User: The target is a heavy-metal-associated domain-containing protein from a Spirochaetales bacterium.

Target sequence: MAKVRSFYYLVDRLDCNIAADIRSALDTISGIESINMRLTENIIEVHSLRDVEEQLTIACIVAGTTLRTKVKKRDISV

Starting nanobody, numbered sequentially: EVQLVESGGGVVQPGGSLRLSCVASRIIYSLSLVAWYRQTPGNQRDWLATITIDGKSAYADSVKGRFTVSRDNAKNTVYLQMNSLRPEDTALYYCRDFSNDYWGQGTLVTVSS

In silico complex, binder last:
Amino acid sequence: MAKVRSFYYLVDRLDCNIAADIRSALDTISGIESINMRLTENIIEVHSLRDVEEQLTIACIVAGTTLRTKVKKRDISV
Amino acid sequence: EVQLVESGGGVVQPGGSLRLSCVASRIIYSLSLVAWYRQTPGNQRDWLATITIDGKSAYADSVKGRFTVSRDNAKNTVYLQMNSLRPEDTALYYCRDFSNDYWGQGTLVTVSS
């Protein structure tokens, strides 16, 4: 049974151009249901069957930013 | 089942150049987000360069300015052009496609006089 889960990643800098580049880099990766770019928080929220931290790390480098760390939902937005 | 196939490795003198190629074993598998790595004996694989479907690329500092990753989507092929090669570039070179996390078997590059 495959259940989609939410994963949250903090990045150094996230604007709409960087977000578009990251979406393009991840477009063909199997198991990703959706990606929510929280620009003001520098958070990338991924709904996927598995953790894509490694793939996202590379996507961030290509887009000109840096993946800092995976975070939990409770650690973002007050 | 899909495997990636690297080619173009060989023996070259310091300062020389080589061009590596990466293709999929199945014609129906389109390469997507592709990265190049290398590995020397006794060490972990080091990331070198990445190219996206739309041709954006990024490089590790150790190879920036000497290596160029590129792709030809009509041939479903990704390349690594390696210039100004040094003895420390001697390694087994791998390509990796992140769509389904496929790897190649590697192609050996030896830089020696």

Model: All structures and binding changes here are a computational model's predictions, not measurements.

User: What does R96Y do in the nanobody's CDR3?

Model: The starting design cannot be placed reliably on the target, so R96 has no known partner. With tyrosine the modelled interface deteriorates. The placement stays uncertain, leaving no contacts to explain why.

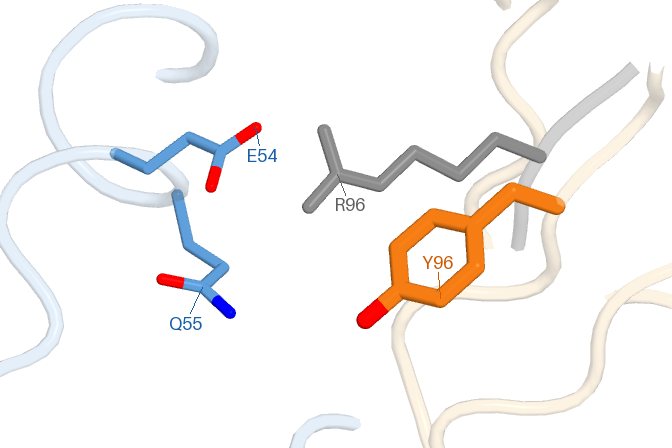
R96Y near target E54 and Q55, with the old side chain gray, the new one orange and target residues blue. Each close-up shows one of several predicted models, with close polar atoms joined by dashes; the discussion ignores those that don't recur across predictions.

User: How about T52I, in CDR2?

Model: T52 also lacks established contacts. The modelled interface is essentially unchanged: trading a hydroxyl for more hydrocarbon does not settle the pose.

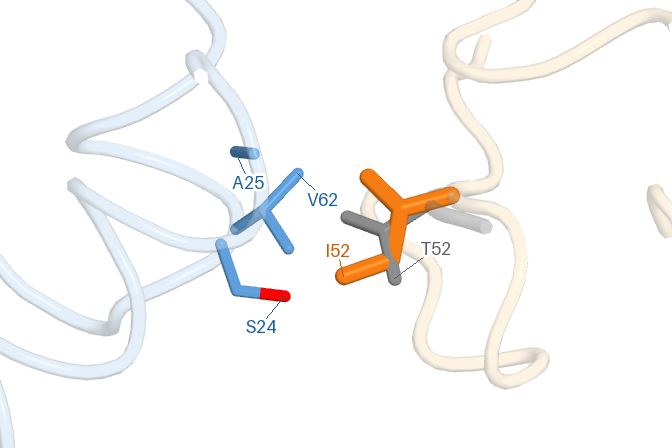
T52I near target S24, A25 and V62.

User: And T50E/K56R?

Model: Neither CDR2 residue has a dependable partner. The pair makes the modelled interface deteriorate. It adds a negative charge and enlarges a positive side chain, but their effects cannot be separated.

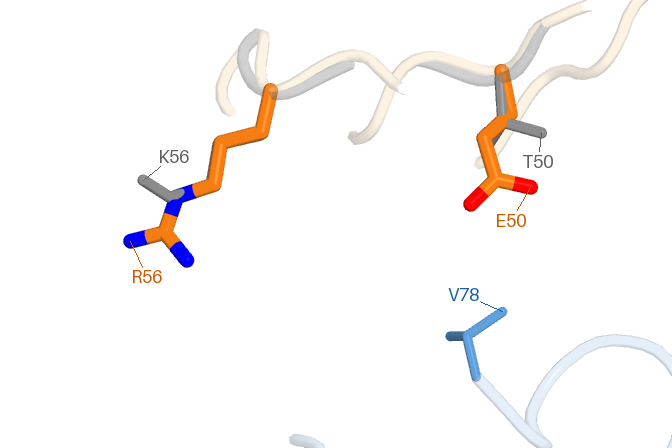
T50E/K56R with target V78, the old binder laid onto the new pose.

User: What happens with T52F/A58K?

Model: These mutations enlarge two small CDR2 residues whose contacts are unknown. The modelled interface deteriorates. Crowding is conceivable, though the pose is too uncertain to show it.

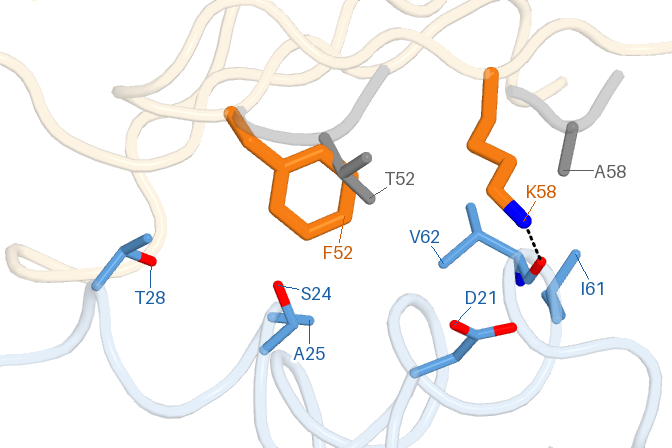
T52F/A58K near target D21, S24, A25, T28, I61 and V62.

User: What about S99W in CDR3?

Model: What S99 touches is unresolved. Tryptophan makes the modelled interface deteriorate, perhaps because the position needs something small or polar, but no trustworthy contacts confirm that.

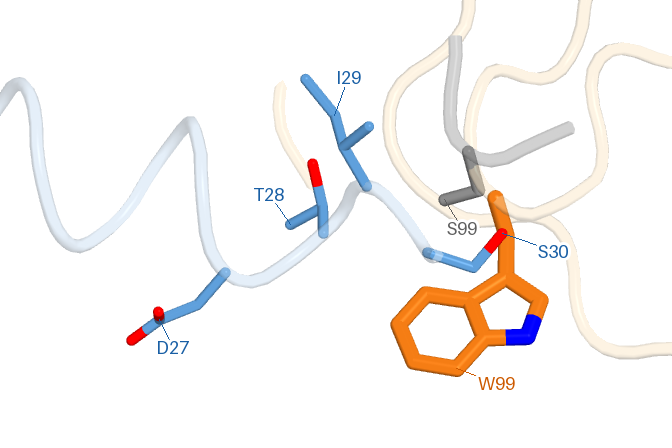
S99W near target D27, T28, I29 and S30.

User: How does L33M/F98R fare?

Model: It replaces hydrophobic residues in CDR1 and CDR3, neither with defined contacts. The modelled interface deteriorates, the pose remains unsettled, and either mutation could be responsible.

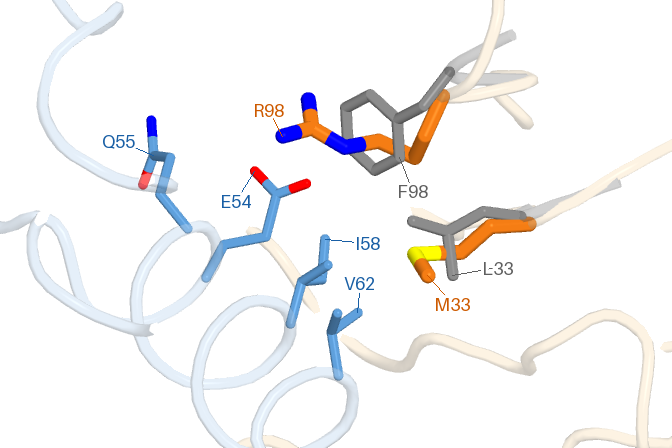
L33M/F98R near target E54, Q55, I58 and V62, the old binder laid onto the new pose.

User: And F98S alone?

Model: This removes the ring of F98, whose partners are unknown. The modelled interface deteriorates. No reliable pose emerges, but the isolated mutation suggests that hydrophobic bulk is useful here.

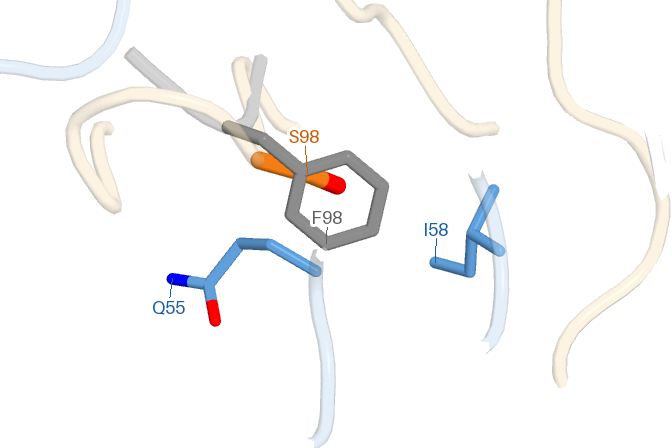
F98S near target Q55 and I58.

User: What does I53H/K56N do?

Model: It puts polar residues at two CDR2 positions without established contacts. The modelled interface holds about level, with the placement still in doubt.

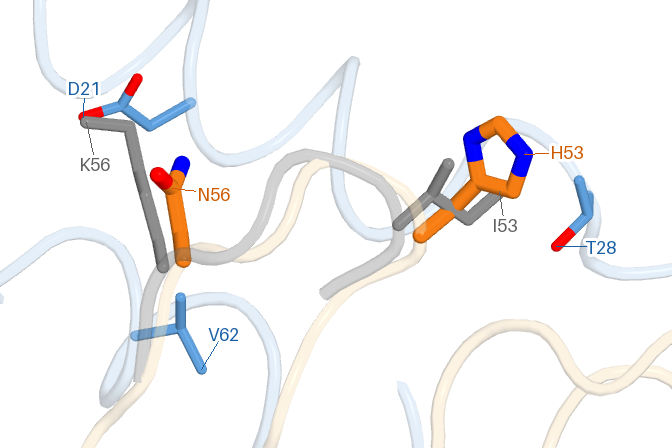
I53H/K56N near target D21, T28 and V62.

User: How about T52W?

Model: The threonine, with no assigned partner, gives way to the largest side chain. The modelled interface deteriorates. Since isoleucine is tolerated and both aromatic candidates do worse, space may be limited, though no firm pose shows this.

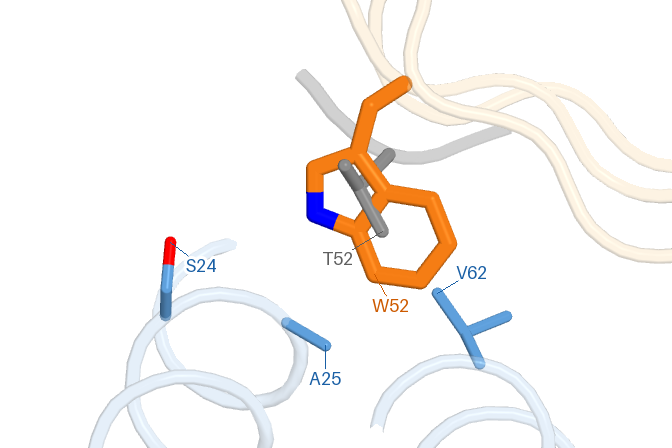
T52W near target S24, A25 and V62.

User: And S32M/R96L?

Model: S32 in CDR1 and R96 in CDR3, both without known contacts, become hydrophobic. The modelled interface deteriorates and the pose stays undetermined. Both candidates lacking R96 do worse, hinting that arginine matters, although this one also changes S32.

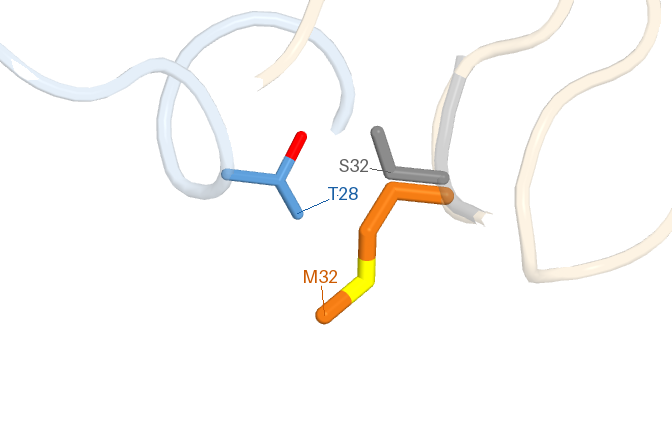
S32M near target T28.

User: What does L33F do?

Model: L33, in CDR1, has no dependable contacts. With phenylalanine the modelled interface improves greatly, and the nanobody takes a well-defined position. F33 rests against the target's A25, I29, I58 and A59. Its broad, rigid ring probably fills this hydrophobic patch better than leucine and anchors the surrounding loops. This candidate becomes the running best.

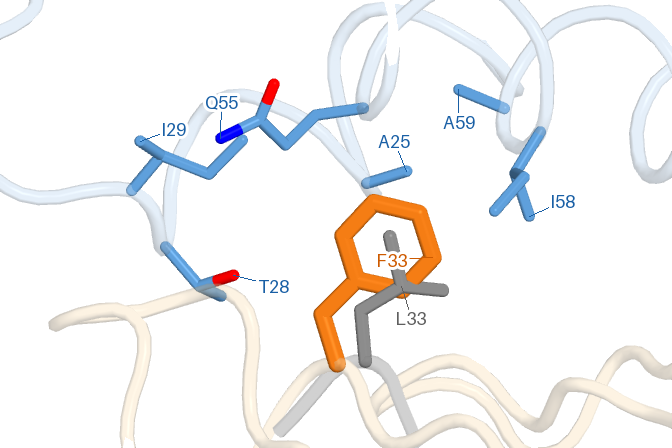
L33F near target A25, T28, I29, Q55, I58 and A59.

User: What about adding F98Q/S99V?

Model: In the running best, F98 lies against target Q55 and I58. S99 hydrogen-bonds to the backbone of target T28, and its own backbone pairs with that of target S30. The modelled interface deteriorates sharply and the defined pose is lost. Glutamine probably covers the target's I58 poorly, while valine lacks serine's hydroxyl. Either or both could be the cause.

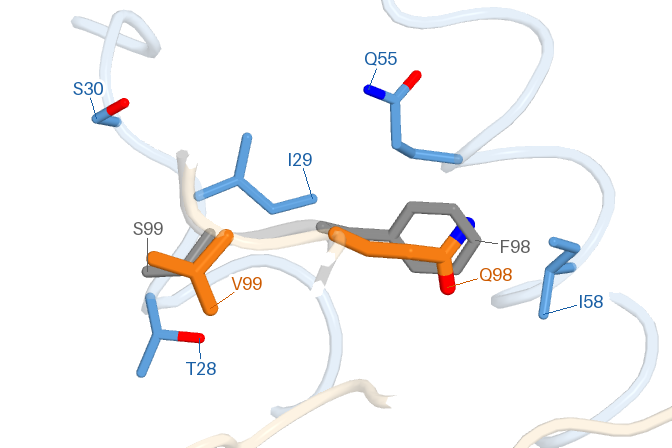
F98Q/S99V near target T28, I29, S30, Q55 and I58.

User: And T50S/F98R?

Model: T50 and F98 both touch target I58, and F98 also meets target Q55. The result is a large deterioration of the modelled interface, with no reliable placement. Removing a methyl group and replacing a ring with a charged chain plausibly strips nonpolar cover from that isoleucine, though neither mutation is isolated.

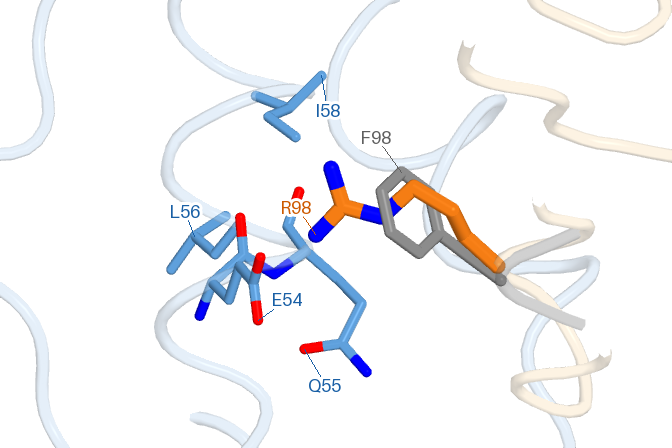
F98R near target E54, Q55, L56 and I58, the variant laid onto the earlier design's pose.

User: How does S32L/A58G do?

Model: The nanobody's S32 touches target T28, and its A58, in CDR2, sits against target I61 and V62. The modelled interface improves, making this the running best. L32 keeps the contact with T28, while G58 only grazes V62. Elsewhere, the nanobody's N100 gains a hydrogen bond to target S30, and F33 loses contact with target I58. Leucine may cover the threonine better, or glycine may let the nanobody settle differently; the pair does not tell us which.

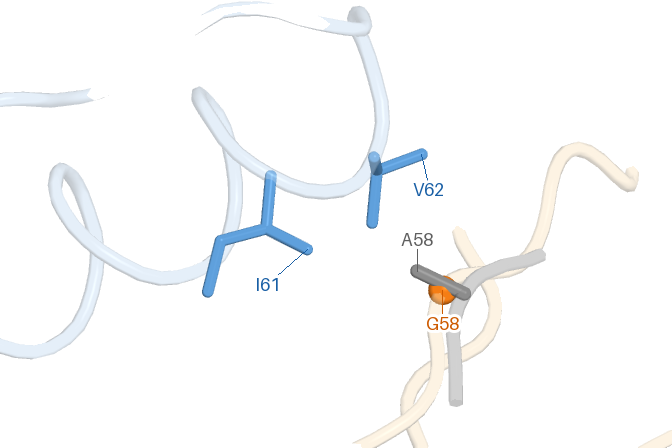
A58G near target I61 and V62.

User: What happens with I53R/F98L on top of that?

Model: I53 rests on target T28, and F98 on target Q55 and I58. Together the mutations improve the modelled interface, and both are carried into the running best. R53 and L98 keep the same partners. The nanobody's S99 now also nestles against target T28 and adds hydrogen bonds to it and to target S30. Arginine's long stem can supply nonpolar contact, and the smaller, still hydrophobic leucine may let CDR3 sit closer. Neither can be credited alone.

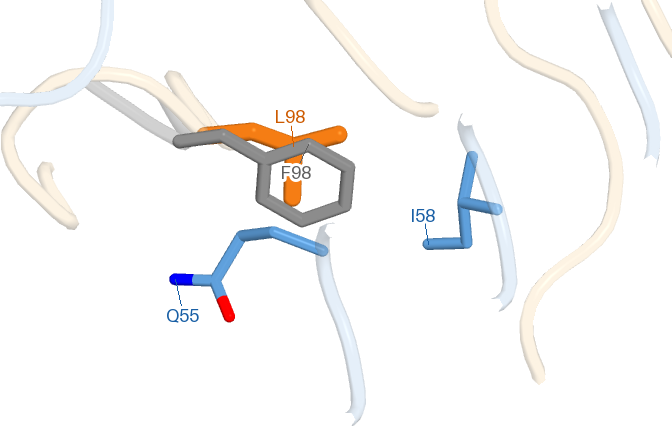
F98L near target Q55 and I58.

User: And D54N?

Model: The nanobody's D54, in CDR2, hydrogen-bonds to target S24. The modelled interface shows no real change, so the running best keeps aspartate. N54 makes the same bond, although F33 loses contact with target A59. A hydrogen-bonding group seems sufficient here, charged or not.

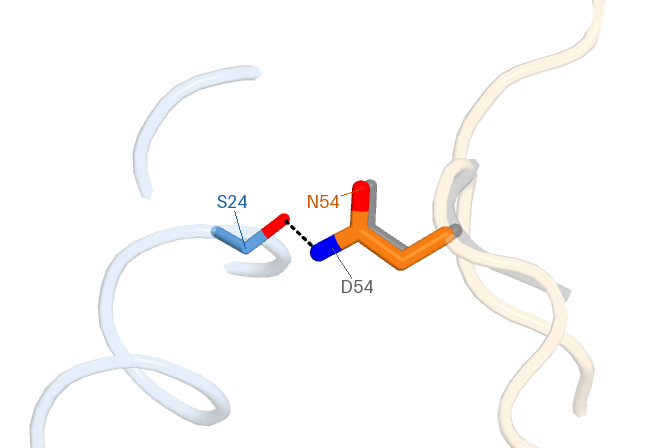
D54N near target S24.

User: What does L32G do?

Model: L32 leans on target T28. Without its side chain, the modelled interface deteriorates. G32 has no consistent target contact, and S99 loses its hydrogen bond to the backbone of target T28. The nanobody's T52 shifts from target V62 to A25, and F33 regains target I58, evidently without compensating. A side chain here probably helps seat CDR1 and CDR3 around the threonine, though this does not show that leucine beats serine.

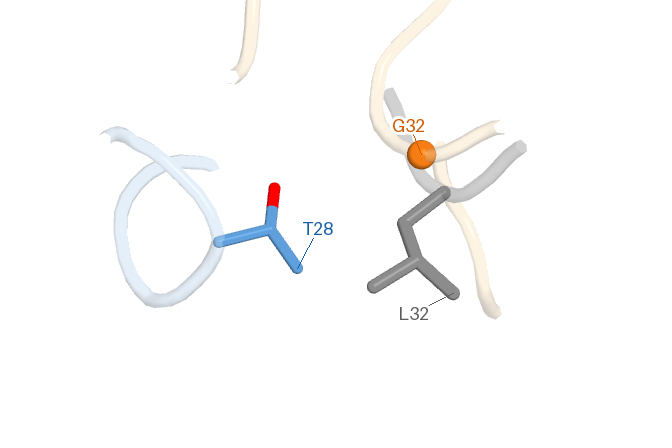
L32G near target T28.

User: Which design is best overall?

Model: The one carrying S32L/L33F/I53R/A58G/F98L. Its modelled interface improves greatly on the start and is predicted with confidence.

Final sequence: EVQLVESGGGVVQPGGSLRLSCVASRIIYSLLFVAWYRQTPGNQRDWLATITRDGKSGYADSVKGRFTVSRDNAKNTVYLQMNSLRPEDTALYYCRDLSNDYWGQGTLVTVSS

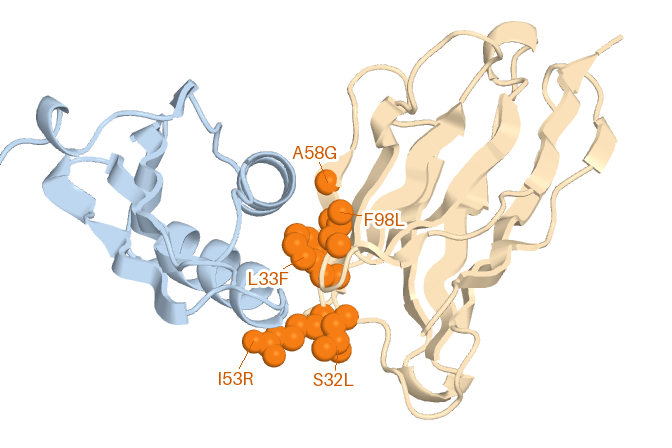
The final complex, with the target pale blue, the binder pale orange and side chains that differ from the start as orange spheres.

User: What does this target want from a binder?

Model: The predictions favor hydrophobic cover for its helical face, ringed by polar contacts. The clearest preference is an aromatic ring at nanobody position 33, against target A25, I29 and A59. The nanobody's W47, T50, T52 and L98 extend that cover over target I58, I61 and V62, with leucine or phenylalanine suiting position 98. L32 and the stem of R53 meet target T28.

Around this core, a small hydroxyl-bearing residue at nanobody position 99 bonds to target T28 and S30, with N100 also reaching S30. Aspartate or asparagine at nanobody position 54 serves target S24. The target's acidic residues meet positive partners: E54 forms a salt bridge with R96 and a hydrogen bond with framework Y37, while D21 pairs with K56, though no candidate shows that lysine to be essential.

The predictions argue against glycine at nanobody position 32, aromatic bulk at 52, tryptophan at 99, polar or charged residues at 98, and replacing R96. Several of these warnings rest on paired mutations or uncertain poses, so they are less secure than the preference for F33.